Nanobody variants against Gordonibacter N-acetylglutamate synthase

The surface covered by this nanobody was a stretch of β-strands and their connecting loops on N-acetylglutamate synthase from Gordonibacter sp. It offered a hydrophobic patch bordered by exposed backbone and charged side chains. All structures and binding effects described here were computed, and none was measured.

The target, possibly one domain of the enzyme: MDARTSFRYRQRGTVVWAEYDGGDIVQGHLLGTVDARGGLRFHYHHLNAQGEMRAGVCESTPCLLPDGRLRMEESWQWLTDDCSAGHSVIEEA

The starting nanobody: EVQLVESGGGLVQPGGSLTLSCAASGFTSNPYLMAWYRQAPGKKRELVAGIIGGVPTYYADSVKGRFTISRDNAKNSVYLQMNSLRAEDTAVYYCAAVTFEYGISFPFERYWGQGTLVTVSS

Folding the sequences together gives this model.
Amino acid sequence: MDARTSFRYRQRGTVVWAEYDGGDIVQGHLLGTVDARGGLRFHYHHLNAQGEMRAGVCESTPCLLPDGRLRMEESWQWLTDDCSAGHSVIEEA
Amino acid sequence: EVQLVESGGGLVQPGGSLTLSCAASGFTSNPYLMAWYRQAPGKKRELVAGIIGGVPTYYADSVKGRFTISRDNAKNSVYLQMNSLRAEDTAVYYCAAVTFEYGISFPFERYWGQGTLVTVSS
Repeated sequence: MDARTSFRYRQRGTVVWAEYDGGDIVQGHLLGTVDARGGLRFHYHHLNAQGEMRAGVCESTPCLLPDGRLRMEESWQWLTDDCSAGHSVIEEA
Repeated sequence: EVQLVESGGGLVQPGGSLTLSCAASGFTSNPYLMAWYRQAPGKKRELVAGIIGGVPTYYADSVKGRFTISRDNAKNSVYLQMNSLRAEDTAVYYCAAVTFEYGISFPFERYWGQGTLVTVSS
């Protein structure tokens, strides 16, 4: 994700959604769920500055480090272009 | 404005019980993680218990079986039930909350309460 992208997250019950834009993204949306363990599962799509539509899915799994910092383990897959997939980790500093 | 306000601390005898409460306000969405920490004089602050969403995910070994963390999403509050208290549980207890937001340079934001004192003494 581009560090200049702005997300406006909202949640109602187990449903989470957001609008996003910034960087190379003209307009994006995500919609998904949060489970009782804090895990996120969402679909997203956006239009980039080249006029291309991108879409993907993401699962984020939380865990606590021994010192109490939060770590998110992510599995993502693009549904457009080469349909590539990957895994990433985001940790609290 | 984001606020975490702890309450429920006090003086209690060994073997006694206390319930700590933490009321969270000013968040645009429920914090992803809520946790209790404690700090005794001259010691480092330590994680006591943590809850992600509605699921307790951590207890320190020293408190397992005696302390229970819970969360009320409707009231945006987190609780720590402390049973079978011991002198070594004496500390200032802090509530913490962590938000997570994709798409920013620093996606985590951590907030702390001001603390509530628990004293376990005869």

Numbering runs sequentially along each chain and follows no antibody scheme. In the starting model, the binder's CDR1 lay on target Pro62, Leu64, Leu70 and Met72, CDR2 met the target loop at Ala36 and Arg37, and CDR3 spread from target Phe7 across to Ala93. Every mutation was made in the binder, and each design was built on and compared with the baseline, the best design up to that point.

1. Ile52→Gly and Gly53→His changed adjacent CDR2 residues. Ile52 had rested on target Pro62, while Gly53 only grazed target Ala36. The pair was predicted to be damaging and was dropped. The model could not place this variant reliably, so it offered no new contacts to interpret. Either losing a hydrophobic side chain or crowding a glycine position could have been responsible.

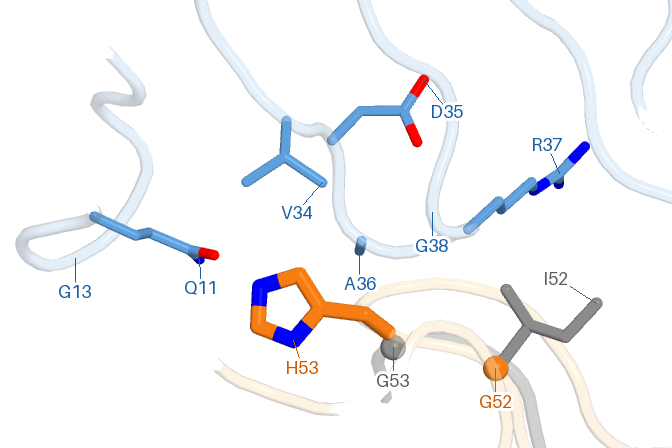
Ile52→Gly and Gly53→His overlaid on the earlier pose near target Ala36, Arg37 and Gly38, with old side chains gray, new ones orange and target residues blue. The close-ups each come from a single predicted structure, whose polar contacts are dashed; some don't hold up in repeat predictions, and the text doesn't count them.

2. Pro56→Asn replaced a CDR2 residue that had no consistent contact with the target. This was predicted to be strongly advantageous, and the design became the baseline. Asn56 lay against target Arg37 and hydrogen-bonded to both its backbone and its side chain. Nearby, binder Tyr58 gained a hydrogen bond to the backbone of target Pro62, while several CDR3 contacts shifted. The amide probably supplied polar partners that proline could not, and releasing proline's backbone constraint may also have helped.

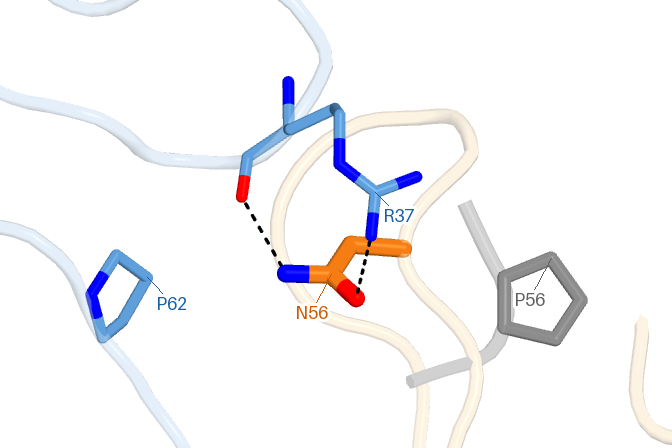
Pro56→Asn beside target Arg37 and Pro62, with the old binder overlaid on the new pose.

3. Ile52→Trp enlarged the CDR2 side chain that now touched target Pro62 and Cys63. The mutation was predicted to be severely damaging, so isoleucine stayed. No dependable binding orientation emerged. An indole may simply have been too large for the space, though there were no contacts to confirm this.

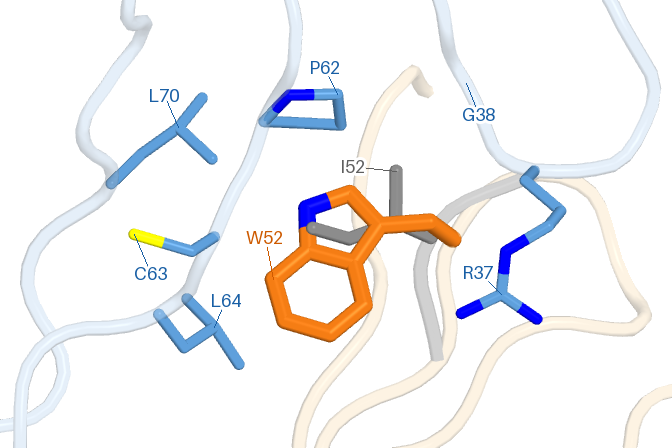
Ile52→Trp overlaid on the earlier pose near target Pro62, Cys63 and Leu64.

4. Gly50, at the start of CDR2, made only glancing contact with target Leu64. Gly50→Tyr was predicted to be highly damaging and was not kept. The ring did settle against Leu64, but binder Ile52 lost target Cys63, binder Val55 lost target Arg37, and the hydrogen bond from binder Asn56 to that arginine's side chain disappeared. The added bulk seems to have levered CDR2 out of position.

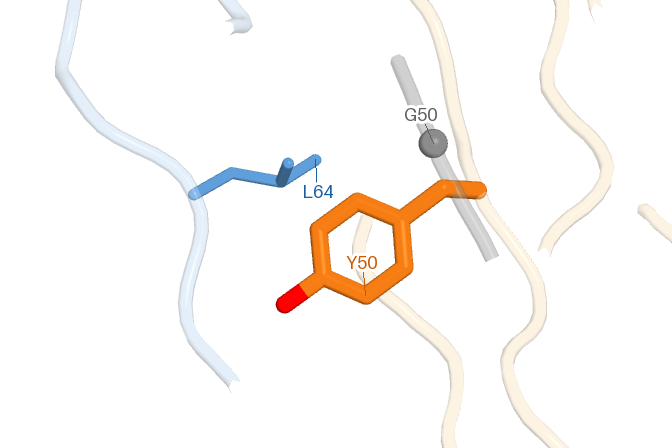
Gly50→Tyr next to target Leu64.

5. Phe100→Leu and Phe106→Tyr came together in CDR3. Phe100 had contacted target Tyr9, Gln11, Val16 and Leu40, and Phe106 had covered target Leu70, Ile90, Glu91 and Glu92. The combination was predicted to be tolerated, with no real gain, and the baseline stood. Leu100 only brushed target Tyr9 and Leu40, while Tyr106 lay against target Glu92 and Ala93 and hydrogen-bonded to the latter's backbone. Binder Tyr102 moved onto target Phe7 and Tyr9, suggesting that the loop could rearrange to offset lost packing.

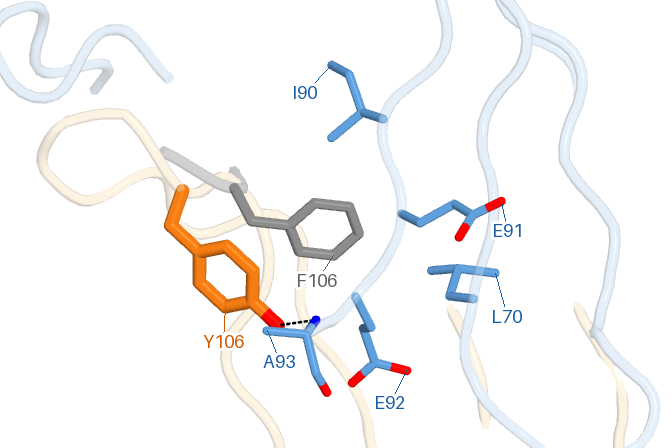
Phe106→Tyr near target Leu70, Ile90, Glu92 and Ala93.

6. Phe106→Tyr was then made alone, adding a hydroxyl to the ring over target Leu70 and Ile90 through Glu92. It was predicted to be tolerated but brought no benefit, and phenylalanine was retained. Tyr106 kept just a faint contact with target Glu91, while binder Phe108 took up target Ile90 and Glu92. The neighbouring aromatic apparently compensated.

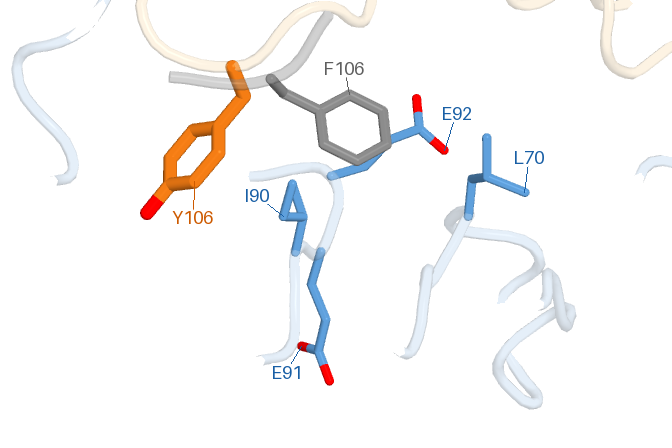
Phe106→Tyr alone, with target Leu70, Ile90, Glu91 and Glu92.

7. Asn30→Arg put a long, positive side chain at a CDR1 position that scarcely reached target Gln11. The prediction was essentially neutral, leaving the baseline in place. Arg30 made the same marginal contact, so this position probably faced mostly solvent.

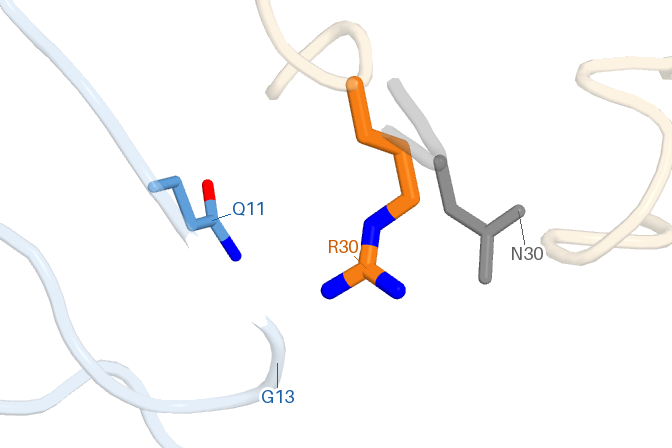
Asn30→Arg near target Gln11 and Gly13.

8. In CDR3, Tyr102→Thr shortened a residue that hydrogen-bonded to target Ser6 and leaned on target Arg8. Predicted to be advantageous, it was carried into the baseline. Thr102 kept the Arg8 contact without the bond to Ser6, and binder Ser29 gained a hydrogen bond to target Gln11. Threonine favors extended backbone and may have suited a segment running alongside a target strand, but the local contacts alone did not explain the gain.

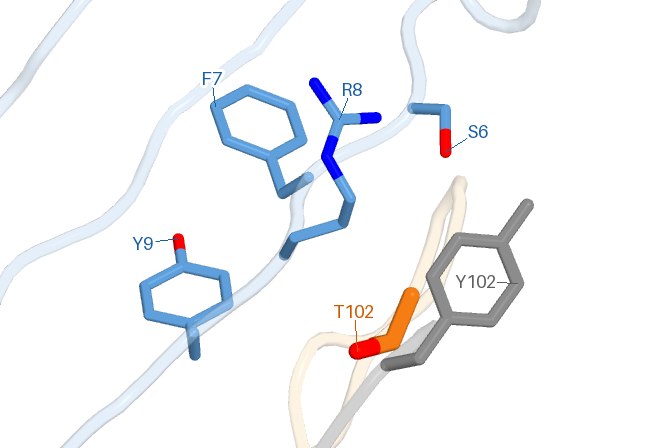
Tyr102→Thr along target Ser6, Phe7, Arg8 and Tyr9.

9. Gly54→Asp in CDR2 was paired with Glu101→Ser in CDR3. Gly54 shared a backbone hydrogen bond with target Ala36, and Glu101 lightly touched target Phe7 and Tyr9. Together they were predicted to be advantageous, and both entered the baseline. Asp54 preserved the backbone bond and added packing against Ala36, while Ser101 formed a main-chain hydrogen bond with the backbone of Tyr9. The small serine may have let CDR3 approach the strand more closely, although either mutation could have supplied the benefit.

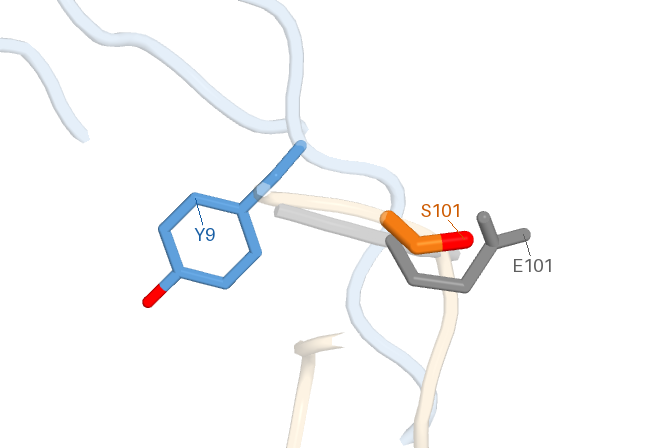
Glu101→Ser beside target Tyr9.

10. This design combined Tyr58→Phe in CDR2 with Pro107→Phe in CDR3. Tyr58 had hydrogen-bonded to the backbone of target Pro62 and covered target Cys63 and Leu64, and Pro107 had sat against target Tyr9. The result was predicted to be damaging, and neither mutation was kept. Phe58 retained its packing without the hydrogen bond. Phe107 reached target Tyr9 and Ile90, but binder Phe100 lost target Val16 and binder Phe106 lost target Leu70. Since designs 5 and 6 had shed the Tyr58 bond at no net cost, a disturbed CDR3 was a plausible contributor, but the two effects were not separated.

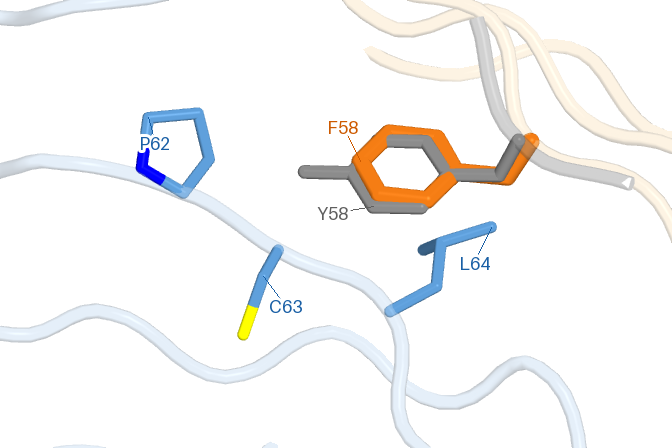
Tyr58→Phe with target Pro62, Cys63 and Leu64.

11. Thr102→Glu introduced a negative charge where threonine touched target Arg8. The mutation was predicted to be tolerated and no more, so Thr102 remained. Glutamate lay against Arg8 without forming a salt bridge. At a presumably exposed site, a nearby opposite charge may have offered little over water.

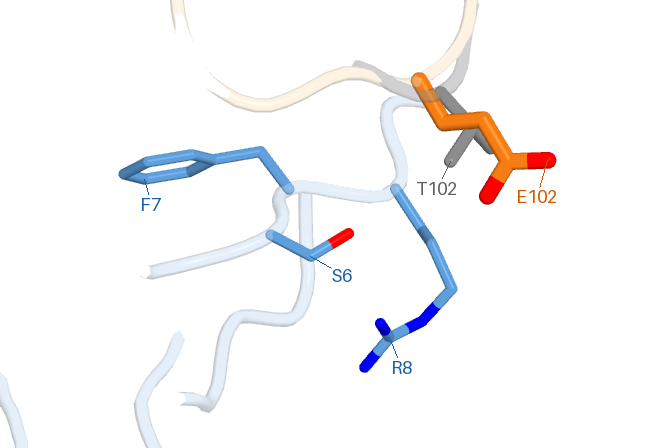
Thr102→Glu near target Ser6, Phe7 and Arg8.

12. Asp54→Glu lengthened the CDR2 residue that rested on target Ala36 and bonded to its backbone. With the exchange predicted to be neutral, the baseline kept aspartate. Glu54 reproduced both interactions, as might be expected of a contact that depended little on the carboxylate's reach.

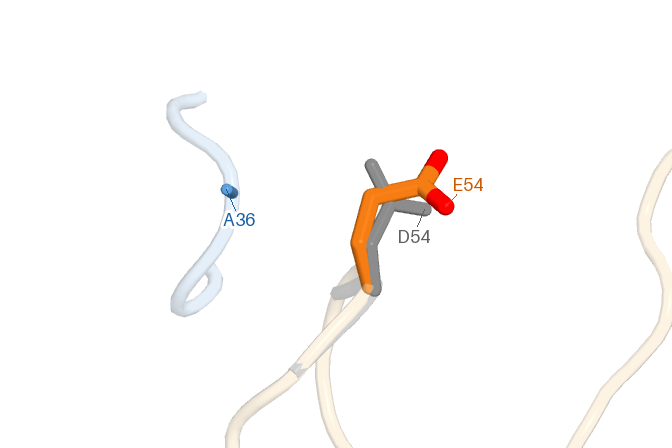
Asp54→Glu beside target Ala36.

13. Tyr32→Ile in CDR1 accompanied Ile52→Met in CDR2. Tyr32 had nestled among target Val34, Gly38, Pro62, Leu70 and Met72, hydrogen-bonding to the Gly38 backbone, and Ile52 had touched target Pro62 and Cys63. This pairing was predicted to be damaging and was set aside. Ile32 held only Pro62 and Leu70, while Met52 added target Leu64 and binder Thr28 found new hydrogen bonds to target Tyr9 and Gln11. Those gains may not have repaid the loss of the tyrosine, though methionine could have carried its own cost.

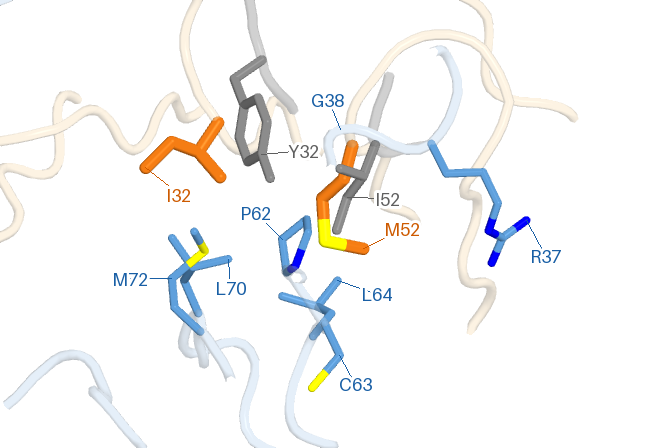
Tyr32→Ile and Ile52→Met among target Gly38, Pro62, Cys63, Leu64, Leu70 and Met72.

14. Tyr32→Trp enlarged the ring in that same hydrophobic patch, and Val55→Phe replaced a CDR2 residue that contacted target Ala36 and Arg37 and shared a backbone hydrogen bond with Ala36. The baseline stayed, because this design was predicted to be damaging. Trp32 kept the bond to target Gly38 and most of the packing, missing target Val34. Phe55 still touched Ala36 but lost the backbone bond and Arg37, and binder Ser101 lost its bond to target Tyr9. Extra bulk at either position might have unsettled the backbone pairing.

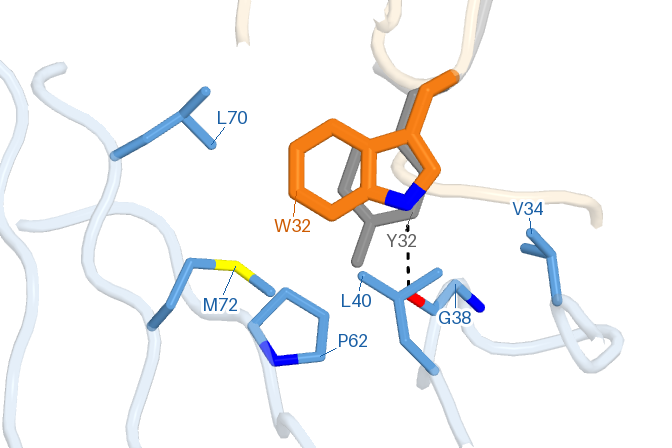
Tyr32→Trp among target Val34, Gly38, Pro62, Leu70 and Met72.

15. Tyr32→Glu changed only the residue lying among target Val34, Gly38, Pro62, Leu70 and Met72. It was predicted to be severely damaging, and tyrosine was retained. Glu32 touched just Gly38 and Leu70 and lacked the hydrogen bond. The likely penalty was twofold: the ring's packing was gone, and a charge that needs water now faced a largely nonpolar surface.

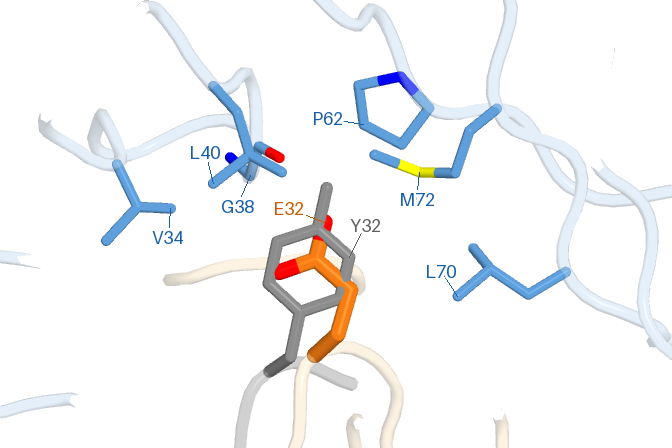
Tyr32→Glu with target Val34, Gly38, Pro62, Leu70 and Met72.

16. Asp54→Tyr, at the CDR2 contact with target Ala36, was combined with Arg110→Tyr in CDR3. Arg110 had formed a salt bridge with target Glu92 and a hydrogen bond to the backbone of target Gly68. The two together were predicted to be damaging and were not adopted. Tyr54 kept the backbone bond to Ala36 but not the packing. Tyr110 touched and hydrogen-bonded to Glu92, without the charge pairing or the Gly68 bond. Losing the arginine's double role was a reasonable explanation, but position 54 may have shared the blame.

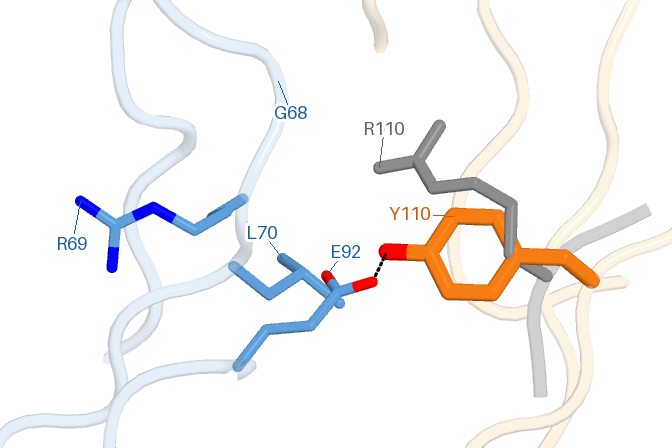
Arg110→Tyr near target Gly68 and Glu92.

The best design overall was design 9, which carried Gly54→Asp, Pro56→Asn, Glu101→Ser and Tyr102→Thr. Relative to the start, this set was predicted to be strongly advantageous, and its interface was modelled with confidence.

Its sequence: EVQLVESGGGLVQPGGSLTLSCAASGFTSNPYLMAWYRQAPGKKRELVAGIIGDVNTYYADSVKGRFTISRDNAKNSVYLQMNSLRAEDTAVYYCAAVTFSTGISFPFERYWGQGTLVTVSS

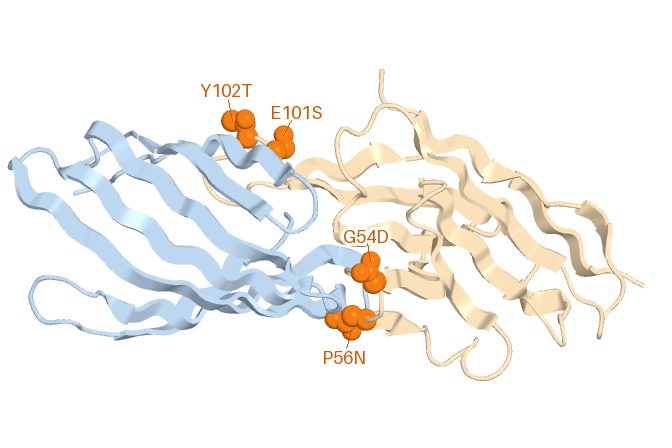
The whole final complex, with the target pale blue, the binder pale orange and side chains that differ from the start as orange spheres.

Against this target, the predictions favored a tyrosine at binder position 32, covering the hydrophobic patch around target Pro62, Leu70 and Met72 while bonding to the Gly38 backbone. They also favored a closely fitting CDR2: glycine at 50, isoleucine at 52, either acidic residue at 54, valine at 55 and, most clearly, asparagine at 56 to engage target Arg37. In CDR3, the preferred design had small polar residues at 101 and 102, with its backbone paired to target Phe7 and Tyr9. It retained binder Tyr58, Pro107 and the Arg110 salt bridge to target Glu92, although these, like Val55, were changed only in pairs.

Binder positions 30, 100 and 106 accepted the substitutions tried. The predictions argued against a negative charge at 32 and large aromatics at 50 or 52, and they did not reward a new contact made at the expense of the fit along CDR2.